How does a small helical protein grip a surface made largely of alanines and other short side chains, with a few lysines around its rim? That is the problem posed by this site on a talin IBS2B domain-containing protein, called talin below. Shallow relief offers little to hook into, so shape and polar chemistry both have to be considered.

Target sequence: MLMQLAKAVASAAAALVLKAKNVAERTEEPVQQAQVIAAATQCALSTSQLVACTKVVAPTISSPVCQQQLLEAGKQVAKSVEGCVESSKDSTSDPELLKAVGVAAAAVTQALNDLLQHIKNNASGAPPTGRYDQATDTILNVTENIFSSMGDAGES

Starting binder, 63 residues: MDALEKLLIRIIAPLKRHIEIMEELGLIEDEEVREIYEVIKDLREDAKKMLRKYLRRKRRKNQ

Structure prediction before any mutation:
Amino acid sequence: MLMQLAKAVASAAAALVLKAKNVAERTEEPVQQAQVIAAATQCALSTSQLVACTKVVAPTISSPVCQQQLLEAGKQVAKSVEGCVESSKDSTSDPELLKAVGVAAAAVTQALNDLLQHIKNNASGAPPTGRYDQATDTILNVTENIFSSMGDAGES
Amino acid sequence: MDALEKLLIRIIAPLKRHIEIMEELGLIEDEEVREIYEVIKDLREDAKKMLRKYLRRKRRKNQ
Repeated sequence: MLMQLAKAVASAAAALVLKAKNVAERTEEPVQQAQVIAAATQCALSTSQLVACTKVVAPTISSPVCQQQLLEAGKQVAKSVEGCVESSKDSTSDPELLKAVGVAAAAVTQALNDLLQHIKNNASGAPPTGRYDQATDTILNVTENIFSSMGDAGES
Repeated sequence: MDALEKLLIRIIAPLKRHIEIMEELGLIEDEEVREIYEVIKDLREDAKKMLRKYLRRKRRKNQ
């Protein structure tokens, strides 16, 4: 179950990277084009690190240290997704390209939230720290910001 | 080196290192990892193409 959720994050991130590459292909200014590719790279790397971390810690998921490592990896994925949306907005005003990026980004954050909720639900016996709630709130705020950005990006 | 060359190198080098680590640890044998591994390889190739294109243009402009 845990590895299936991590795979869902990876699949969504792969789709987001493809949409960001489409933005980069339409970007004429070379520095902005490279910045979009840099943001897509961070999404791919942070997601790969999350999946690898999930695989390593799955046997010991009841450990608070392992849970904290997963929560931190999840926050890095969310930050990189937000960065990818922002670099895409800076690089194009094409509403169809930005919609595709936003939808893919929302799919990543939703898959990430599902993964972290699973960890939270299976962390029985752990003292309440609020760290799960903070990570969940961070991911939900990124999702909300993405949907707000999609509305703004529809402007022409 | 100018800012664009530095940015592209900063994209390529971490991707190369990450790919090497994934291969050395045998992580690419796992289906959960395989899709993102292929994306990472494609990103590295895209960044390399961008750098080569830029360096060719820079040399022509300087001639």

None of these binders has been made or assayed; every structure and binding effect is computed. The binder meets talin with two helices and the loop between them. Each mutant is built from and compared with the reference, the best design so far. Edits are always in the binder, and target residues are marked as talin's.

## Mutant 1

The edits are His18→Tyr + Glu32→Asp. His18, in the first helix, lies against talin Leu45 and hydrogen-bonds to talin Ser48; Glu32, in the second, touches talin Met3 and Lys7. The mutant is predicted to bind much more loosely and is dropped. Both replacements keep those partners, and Tyr18 adds a hydrogen bond to talin's Gln49 backbone. Distant Met50 loses talin Ile37, perhaps because the larger ring shifts the binder, but the contacts hardly explain so large a loss.

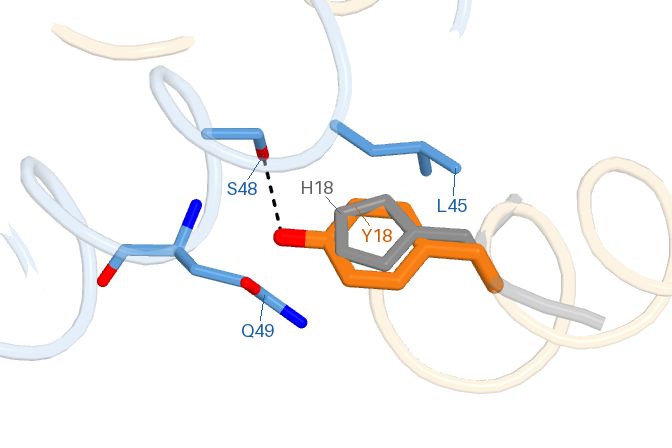
His18→Tyr beside talin Leu45, Ser48 and Gln49, with the old side chain gray, the new one orange and target residues blue. Here and below, any dashes link polar atoms that lie close in one sampled model; the text follows the consensus of the predictions, so the two can differ.

## Mutant 2

In Ile11→Met + Pro14→Leu + Ile36→Tyr, Ile11 starts out against talin Ile37, Ala38 and Thr41, Pro14 grazes talin Leu45, and Ile36 sits on talin Ala44, Thr47 and Ser48. By prediction, the trio is a large loss for binding. No reliable placement on talin emerges. Tyrosine may be too bulky for that shallow floor, though any of the edits could contribute.

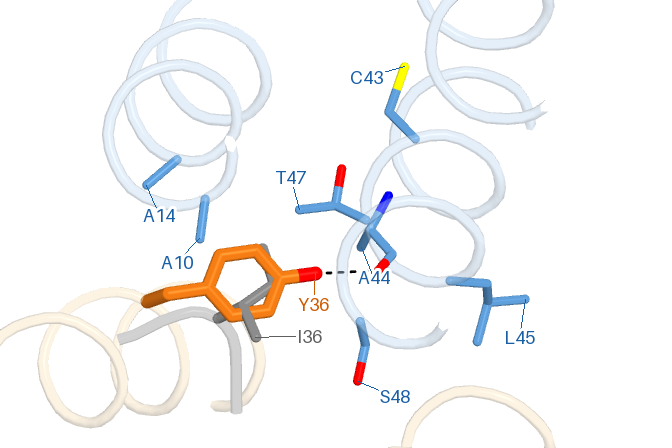
Ile36→Tyr among talin Ala10, Ala14, Ala44, Thr47 and Ser48.

## Mutant 3

Asp30→Ala + Met50→Gln alters a loop residue that forms a salt bridge with talin Lys55, and a second-helix residue covering talin Gln33, Ala34 and Ile37. Relative to the reference, the pair is expected to be highly detrimental to binding. The binding mode becomes uncertain, plausibly because a charge pair disappears while a polar amide replaces a hydrophobic contact.

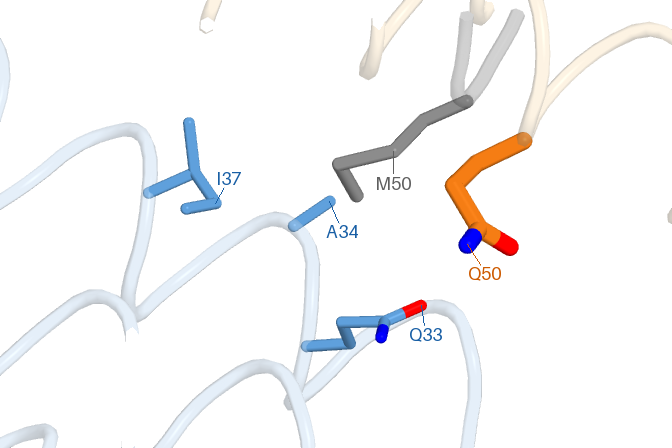
Met50→Gln laid onto the earlier design's pose, near talin Gln33, Ala34 and Ile37.

## Mutant 4

Pro14→Phe + Ile40→Phe replaces the proline skimming talin Leu45 and the isoleucine resting on talin Ala44. This sequence is modelled as binding far more loosely. It finds no dependable pose; two large nonpolar rings may be more than this stretch of talin helix can accommodate.

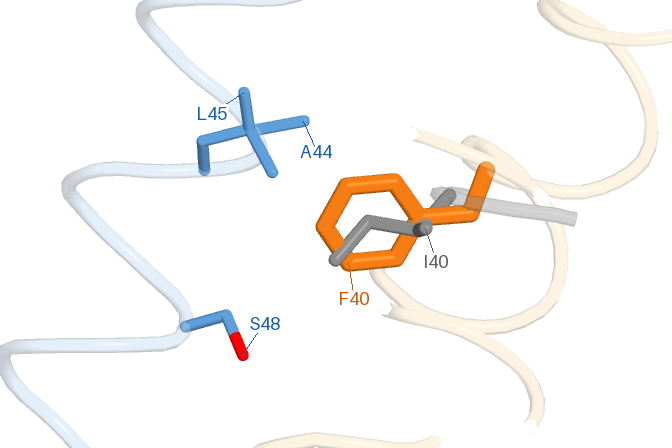
Ile40→Phe beside talin Ala44, Leu45 and Ser48.

## Mutant 5

Before Leu8→Ile + Glu32→Gln, Leu8 rests on talin Ala34 and Glu32 on talin Met3 and Lys7. The computed result is a loss for binding. Ile8 only brushes the alanine, and Gln32 keeps just the lysine. Asp30's salt bridge also breaks, and new contacts along the first helix apparently fail to compensate. The starting binder remains the reference.

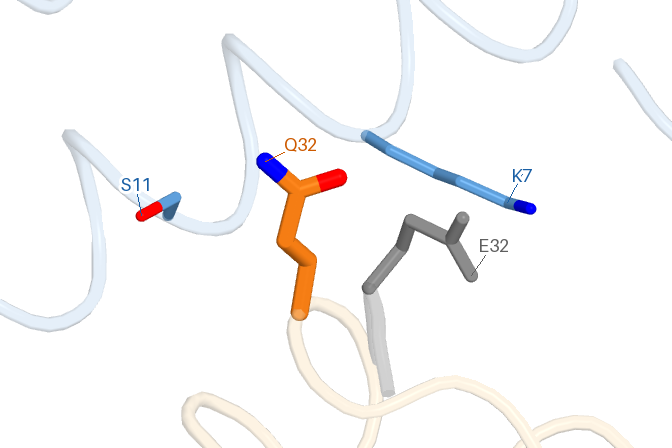
Glu32→Gln near talin Lys7 and Ser11, with the old binder laid onto the new pose.

## Mutant 6

The edits are Leu27→Arg + Ile36→Tyr + Asp42→Tyr. Loop residue Leu27 leans on talin Lys55, Ile36 covers talin Ala44, Thr47 and Ser48, and Asp42 is just within reach of talin Lys21. The set is predicted to harm binding severely. The complex cannot be placed with confidence. Arginine beside lysine may repel, and Tyr36 recurs from mutant 2, adding to the suspicion of crowding.

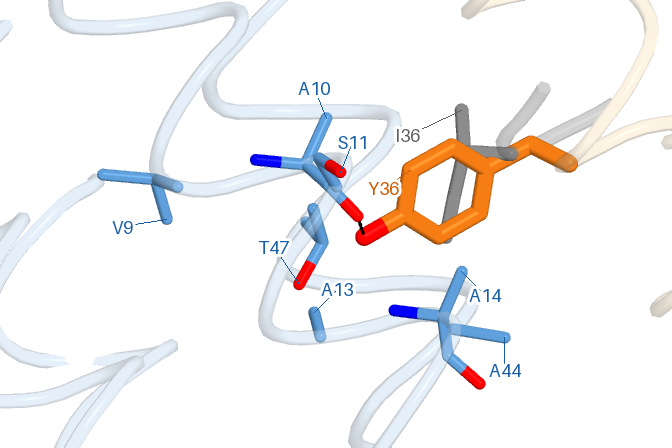
Ile36→Tyr near talin Ala10, Ala13, Ala14, Ala44 and Thr47.

## Mutant 7

Asp30→Glu + Met50→Val revisits the salt bridge to talin Lys55 and the contact with talin Gln33, Ala34 and Ile37. Predicted binding is much looser. Although charge and hydrophobicity are both preserved, no trustworthy pose results. Geometry may matter too: glutamate moves the charge outward, while valine lacks methionine's reach and favors helices less.

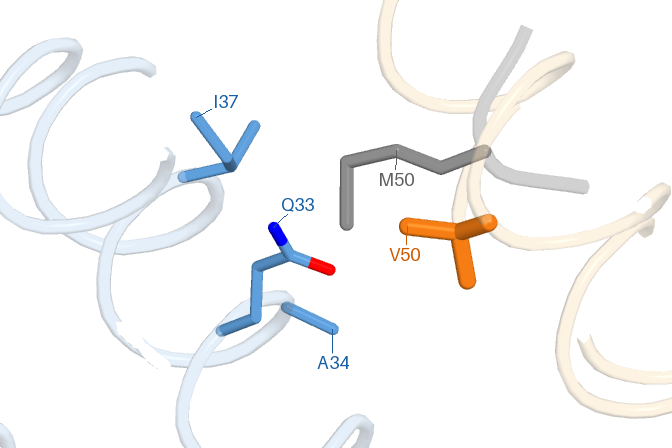
Met50→Val laid onto the earlier design's pose, near talin Gln33, Ala34 and Ile37.

## Mutant 8

In Leu27→Phe + Glu32→Met, the original leucine touches talin Lys55 and the glutamate touches talin Met3 and Lys7. The pair is a predicted gain for binding and becomes the reference. Phe27 adds talin Ala52, while Met32 keeps both earlier partners and reaches talin Val51 and Lys55. Together they probably bury more nonpolar surface, including the hydrocarbon stems of the lysines.

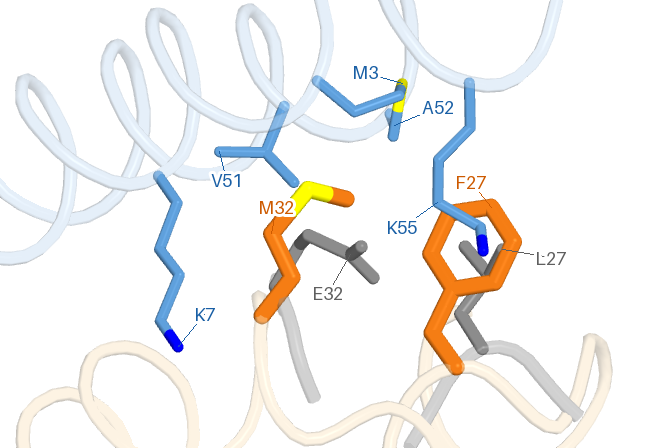
Glu32→Met and Leu27→Phe with talin Met3, Lys7, Val51, Ala52 and Lys55.

## Mutant 9

Ile21→Met + Ala47→Glu changes one residue in each helix, neither in steady contact with talin. Against the new reference, this is expected to be detrimental to binding. Met21 stays unengaged. Glu47 meets talin Ile37 and hydrogen-bonds to talin Thr41, but Ile11 loses that threonine and Met32 loses talin Lys55. One hydrogen bond may not repay the cost of taking a carboxylate partly out of water.

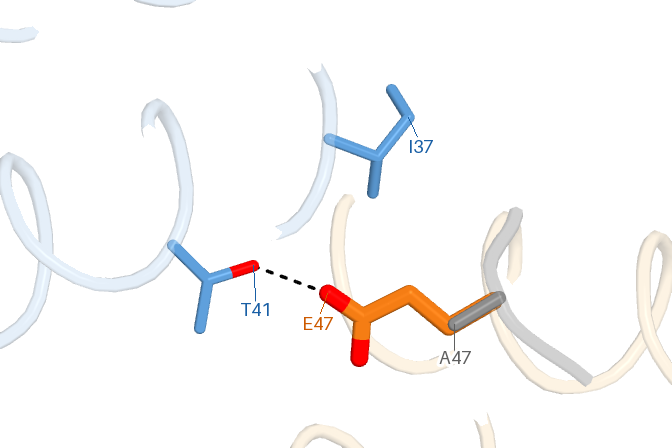
Ala47→Glu beside talin Ile37 and Thr41.

## Mutant 10

Leu4→Val + Leu7→Ala + His18→Leu affects three first-helix contacts: Leu4 with talin Pro30 and Val31, Leu7 with talin Ala34 and Gln35, and His18 with talin Leu45 and Ser48. The mutant is computed to bind far more loosely. Its position on talin is unresolved. Shortening two side chains while removing the hydrogen bond to the serine probably undermines this helix at both ends.

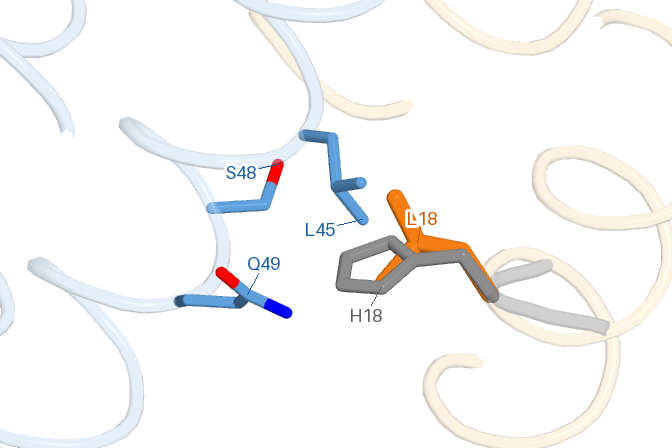
His18→Leu near talin Leu45, Ser48 and Gln49.

## Mutant 11

Glu35→Arg + Asp46→Val + Met50→Phe runs along the second helix. Glu35 hydrogen-bonds to talin Ser11 and touches talin Ala14, Asp46 pairs with talin Lys21, and Met50 covers talin Gln33, Ala34 and Ile37. The prediction is a large loss for binding. Arg35 makes almost no contact, Val46 offers only packing, and Phe50 trades talin Ala34 for Ala24. Asp42 takes over the salt bridge, seemingly too little to offset the disruption.

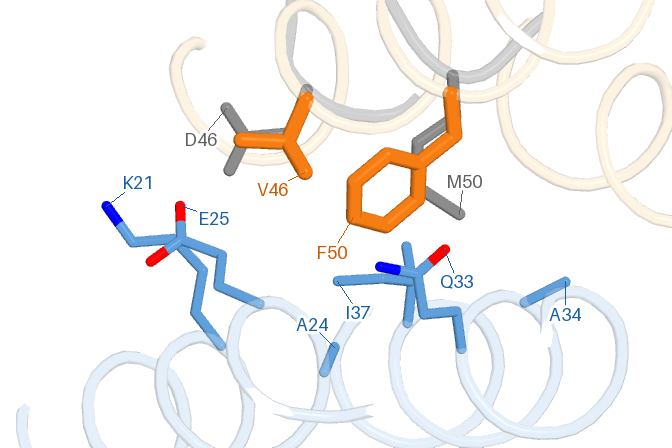
Met50→Phe and Asp46→Val with talin Lys21, Ala24, Gln33, Ala34 and Ile37.

## Mutant 12

The edits are His18→Asn + Leu25→Met + Met32→Glu. His18 engages talin Leu45 and Ser48, Leu25 has no regular partner, and Met32 spans talin Met3, Lys7, Val51 and Lys55. The combination is expected to be strongly detrimental to binding. Asn18 keeps the hydrogen bond but packs less, and Met25 remains free. Glu32 retains only talin Lys7, forming a salt bridge as neighboring Glu31 loses its own. Packing thus appears to be surrendered for no additional charge pair.

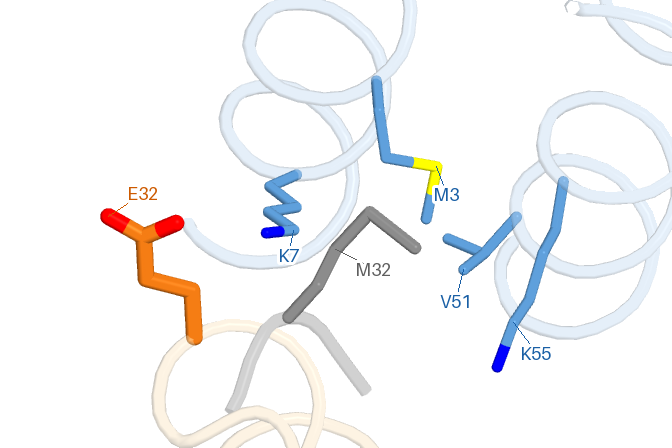
Met32→Glu with talin Met3, Lys7, Val51 and Lys55.

## Mutant 13

In Asp30→His + Leu43→Val, the aspartate starts paired with talin Lys55 and the leucine nestled among talin Val17, Lys21 and Ala40. Binding is modelled as much looser. No convincing pose is found. Histidine cannot supply the negative charge, and valine may be too short to fill the leucine's place.

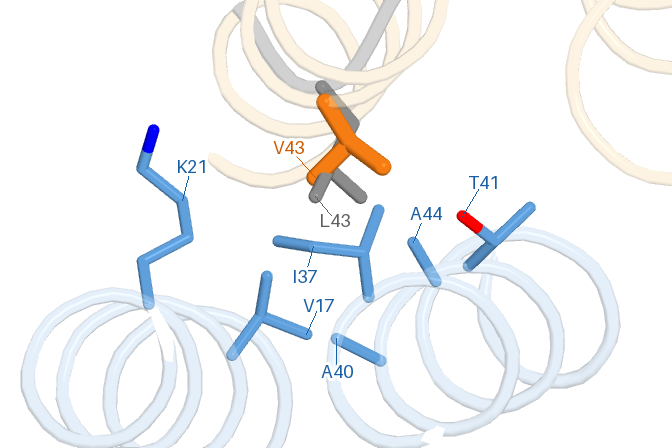
Leu43→Val among talin Val17, Lys21, Ile37, Ala40, Thr41 and Ala44.

## Mutant 14

Met32→Ile + Glu35→Ala replaces the methionine spanning talin Met3, Lys7, Val51 and Lys55, and the glutamate bonded to talin Ser11. This is a large predicted loss for binding. Ile32 reaches only talin Lys7, Ala35 has no lasting contact, and Glu31's salt bridge disappears. Hydrophobicity alone may be insufficient at position 32, although the missing hydrogen bond could matter as much.

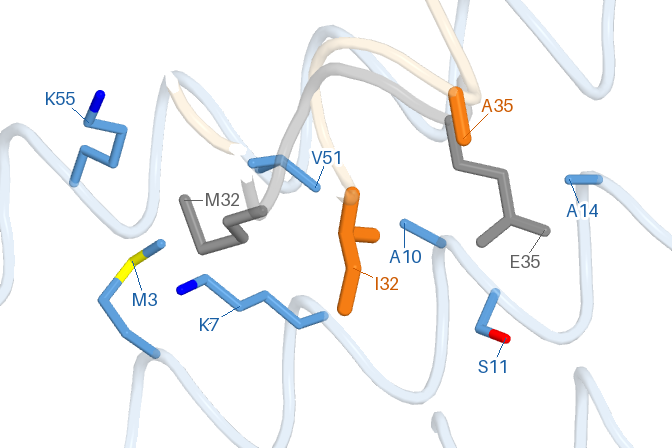
Met32→Ile and Glu35→Ala near talin Met3, Lys7, Ser11, Ala14, Val51 and Lys55.

## Mutant 15

Before Leu7→Lys + Ile40→Val, the binder's Leu7 lies on talin Ala34 and Gln35, and Ile40 on talin Ala44. The pair is expected to be roughly neutral for binding, so the reference stands. Both replacements keep their partners, though Leu8 slips off talin Ala34. Lysine's stem can probably stand in for leucine, and valine still reaches the alanine.

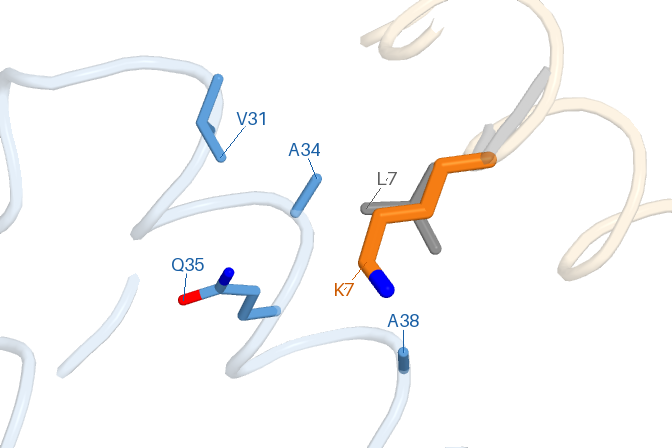
Leu7→Lys near talin Val31, Ala34, Gln35 and Ala38.

## Mutant 16

Leu25→Met + Ile40→His changes a residue without steady contact and the one resting on talin Ala44. The sequence is predicted to bind more tightly and becomes the reference. His40 still covers the alanine and hydrogen-bonds to both its backbone and talin Ser48. Met25 now meets talin Ala52 and Lys55, with a backbone hydrogen bond to the lysine. The first helix gains some contacts and sheds others. Unlike mutant 4's phenylalanine, histidine can satisfy polar groups here, which may explain its fit, but neither edit is isolated.

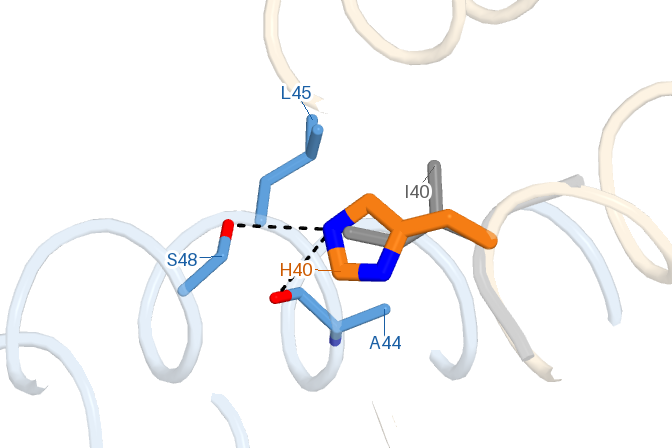
Ile40→His with talin Ala44, Leu45 and Ser48.

## Mutant 17

The edits are Ile21→Met + Val33→Leu + Lys41→Arg. Val33 touches talin Lys7 and Val51, while the other two have no consistent partner. The computed outcome is a gain for binding, and all three are carried forward. Leu33 keeps the same neighbors, and Arg41 stays out of contact. Met21, idle in mutant 9, now lies on talin Ser48 and Ala52, suggesting that its usefulness depends on the surrounding residues. Leucine's greater helix preference may also help.

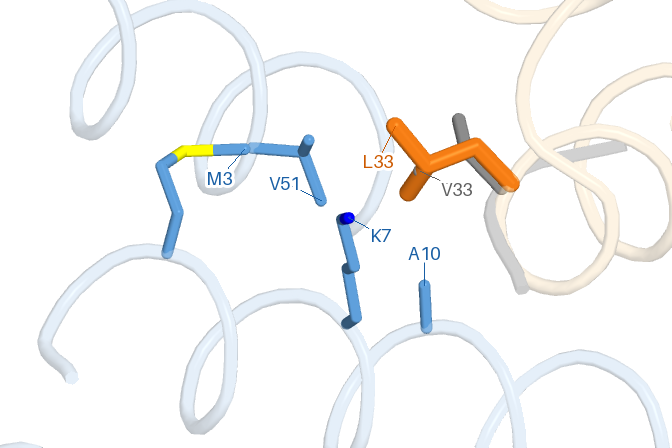
Val33→Leu near talin Met3, Lys7, Ala10 and Val51.

## Mutant 18

In Met32→Glu + Ala47→Glu, the methionine by now touches only talin Lys7, and the alanine has no steady contact. Relative to the reference, the pair is predicted to be highly detrimental to binding. Glu32 keeps the lysine without a salt bridge, and Glu47 again meets talin Ile37 and Thr41. Hydrogen bonds from His18 to talin's Leu45 backbone and from Glu35 to talin Ser11 vanish. The added carboxylates may be costly to bury and may unsettle the pose.

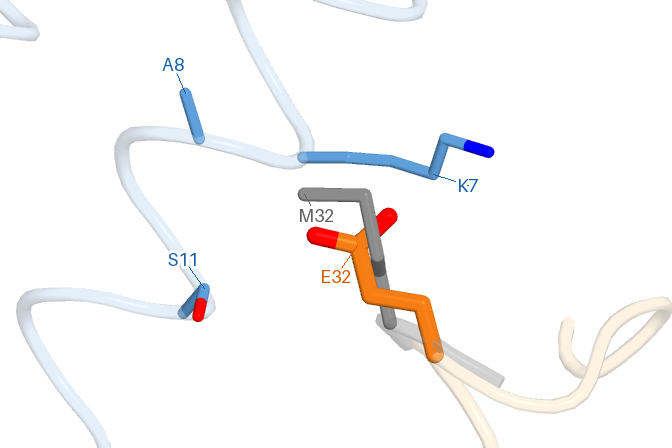
Met32→Glu near talin Lys7, Ala8 and Ser11.

## What the predictions favor

The best design is mutant 17, with a confidently modelled interface and far better predicted binding than the start. It carries Ile21→Met + Leu25→Met + Leu27→Phe + Glu32→Met + Val33→Leu + Ile40→His + Lys41→Arg.

Final sequence: MDALEKLLIRIIAPLKRHIEMMEEMGFIEDEMLREIYEVHRDLREDAKKMLRKYLRRKRRKNQ

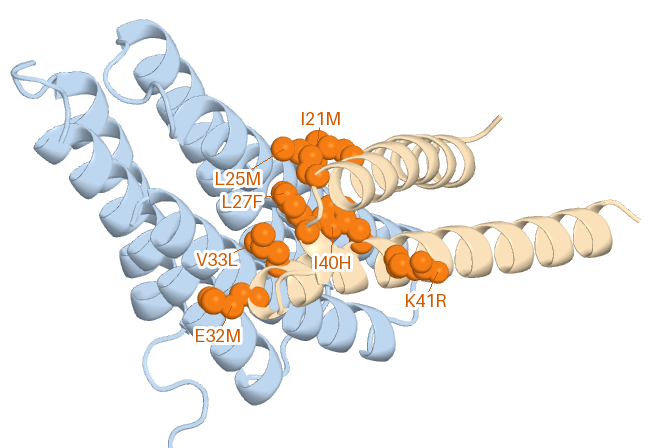
The whole final complex, with talin pale blue, the binder pale orange and side chains that differ from the start as orange spheres.

Because edits always come in groups, single-position preferences are inferences. The predictions favor nonpolar coverage around talin Val51, Ala52 and Lys55 from the binder's Met21, Met25, Phe27 and Leu33, with flexible Met32 against talin Lys7. Aliphatic side chains at binder positions 4, 8, 11, 15, 36, 39 and 43, plus Met50, cover the rest of the shallow face. Position 7 appears to tolerate lysine as well as leucine.

The favored polar groups have specific partners. The binder's His18 and His40 hydrogen-bond to talin Ser48 and nearby backbone, and Glu35 to talin Ser11. Asp46 pairs with talin Lys21, and Asp30 with talin Lys7, having switched from Lys55.

The predictions argue against large residues at binder position 14, tyrosine at 36, acids at 32 or 47, shortening Leu43, and replacing His18, Asp30 or Met50. An added hydrogen bond or salt bridge is a poor bargain when existing contacts are lost to make it.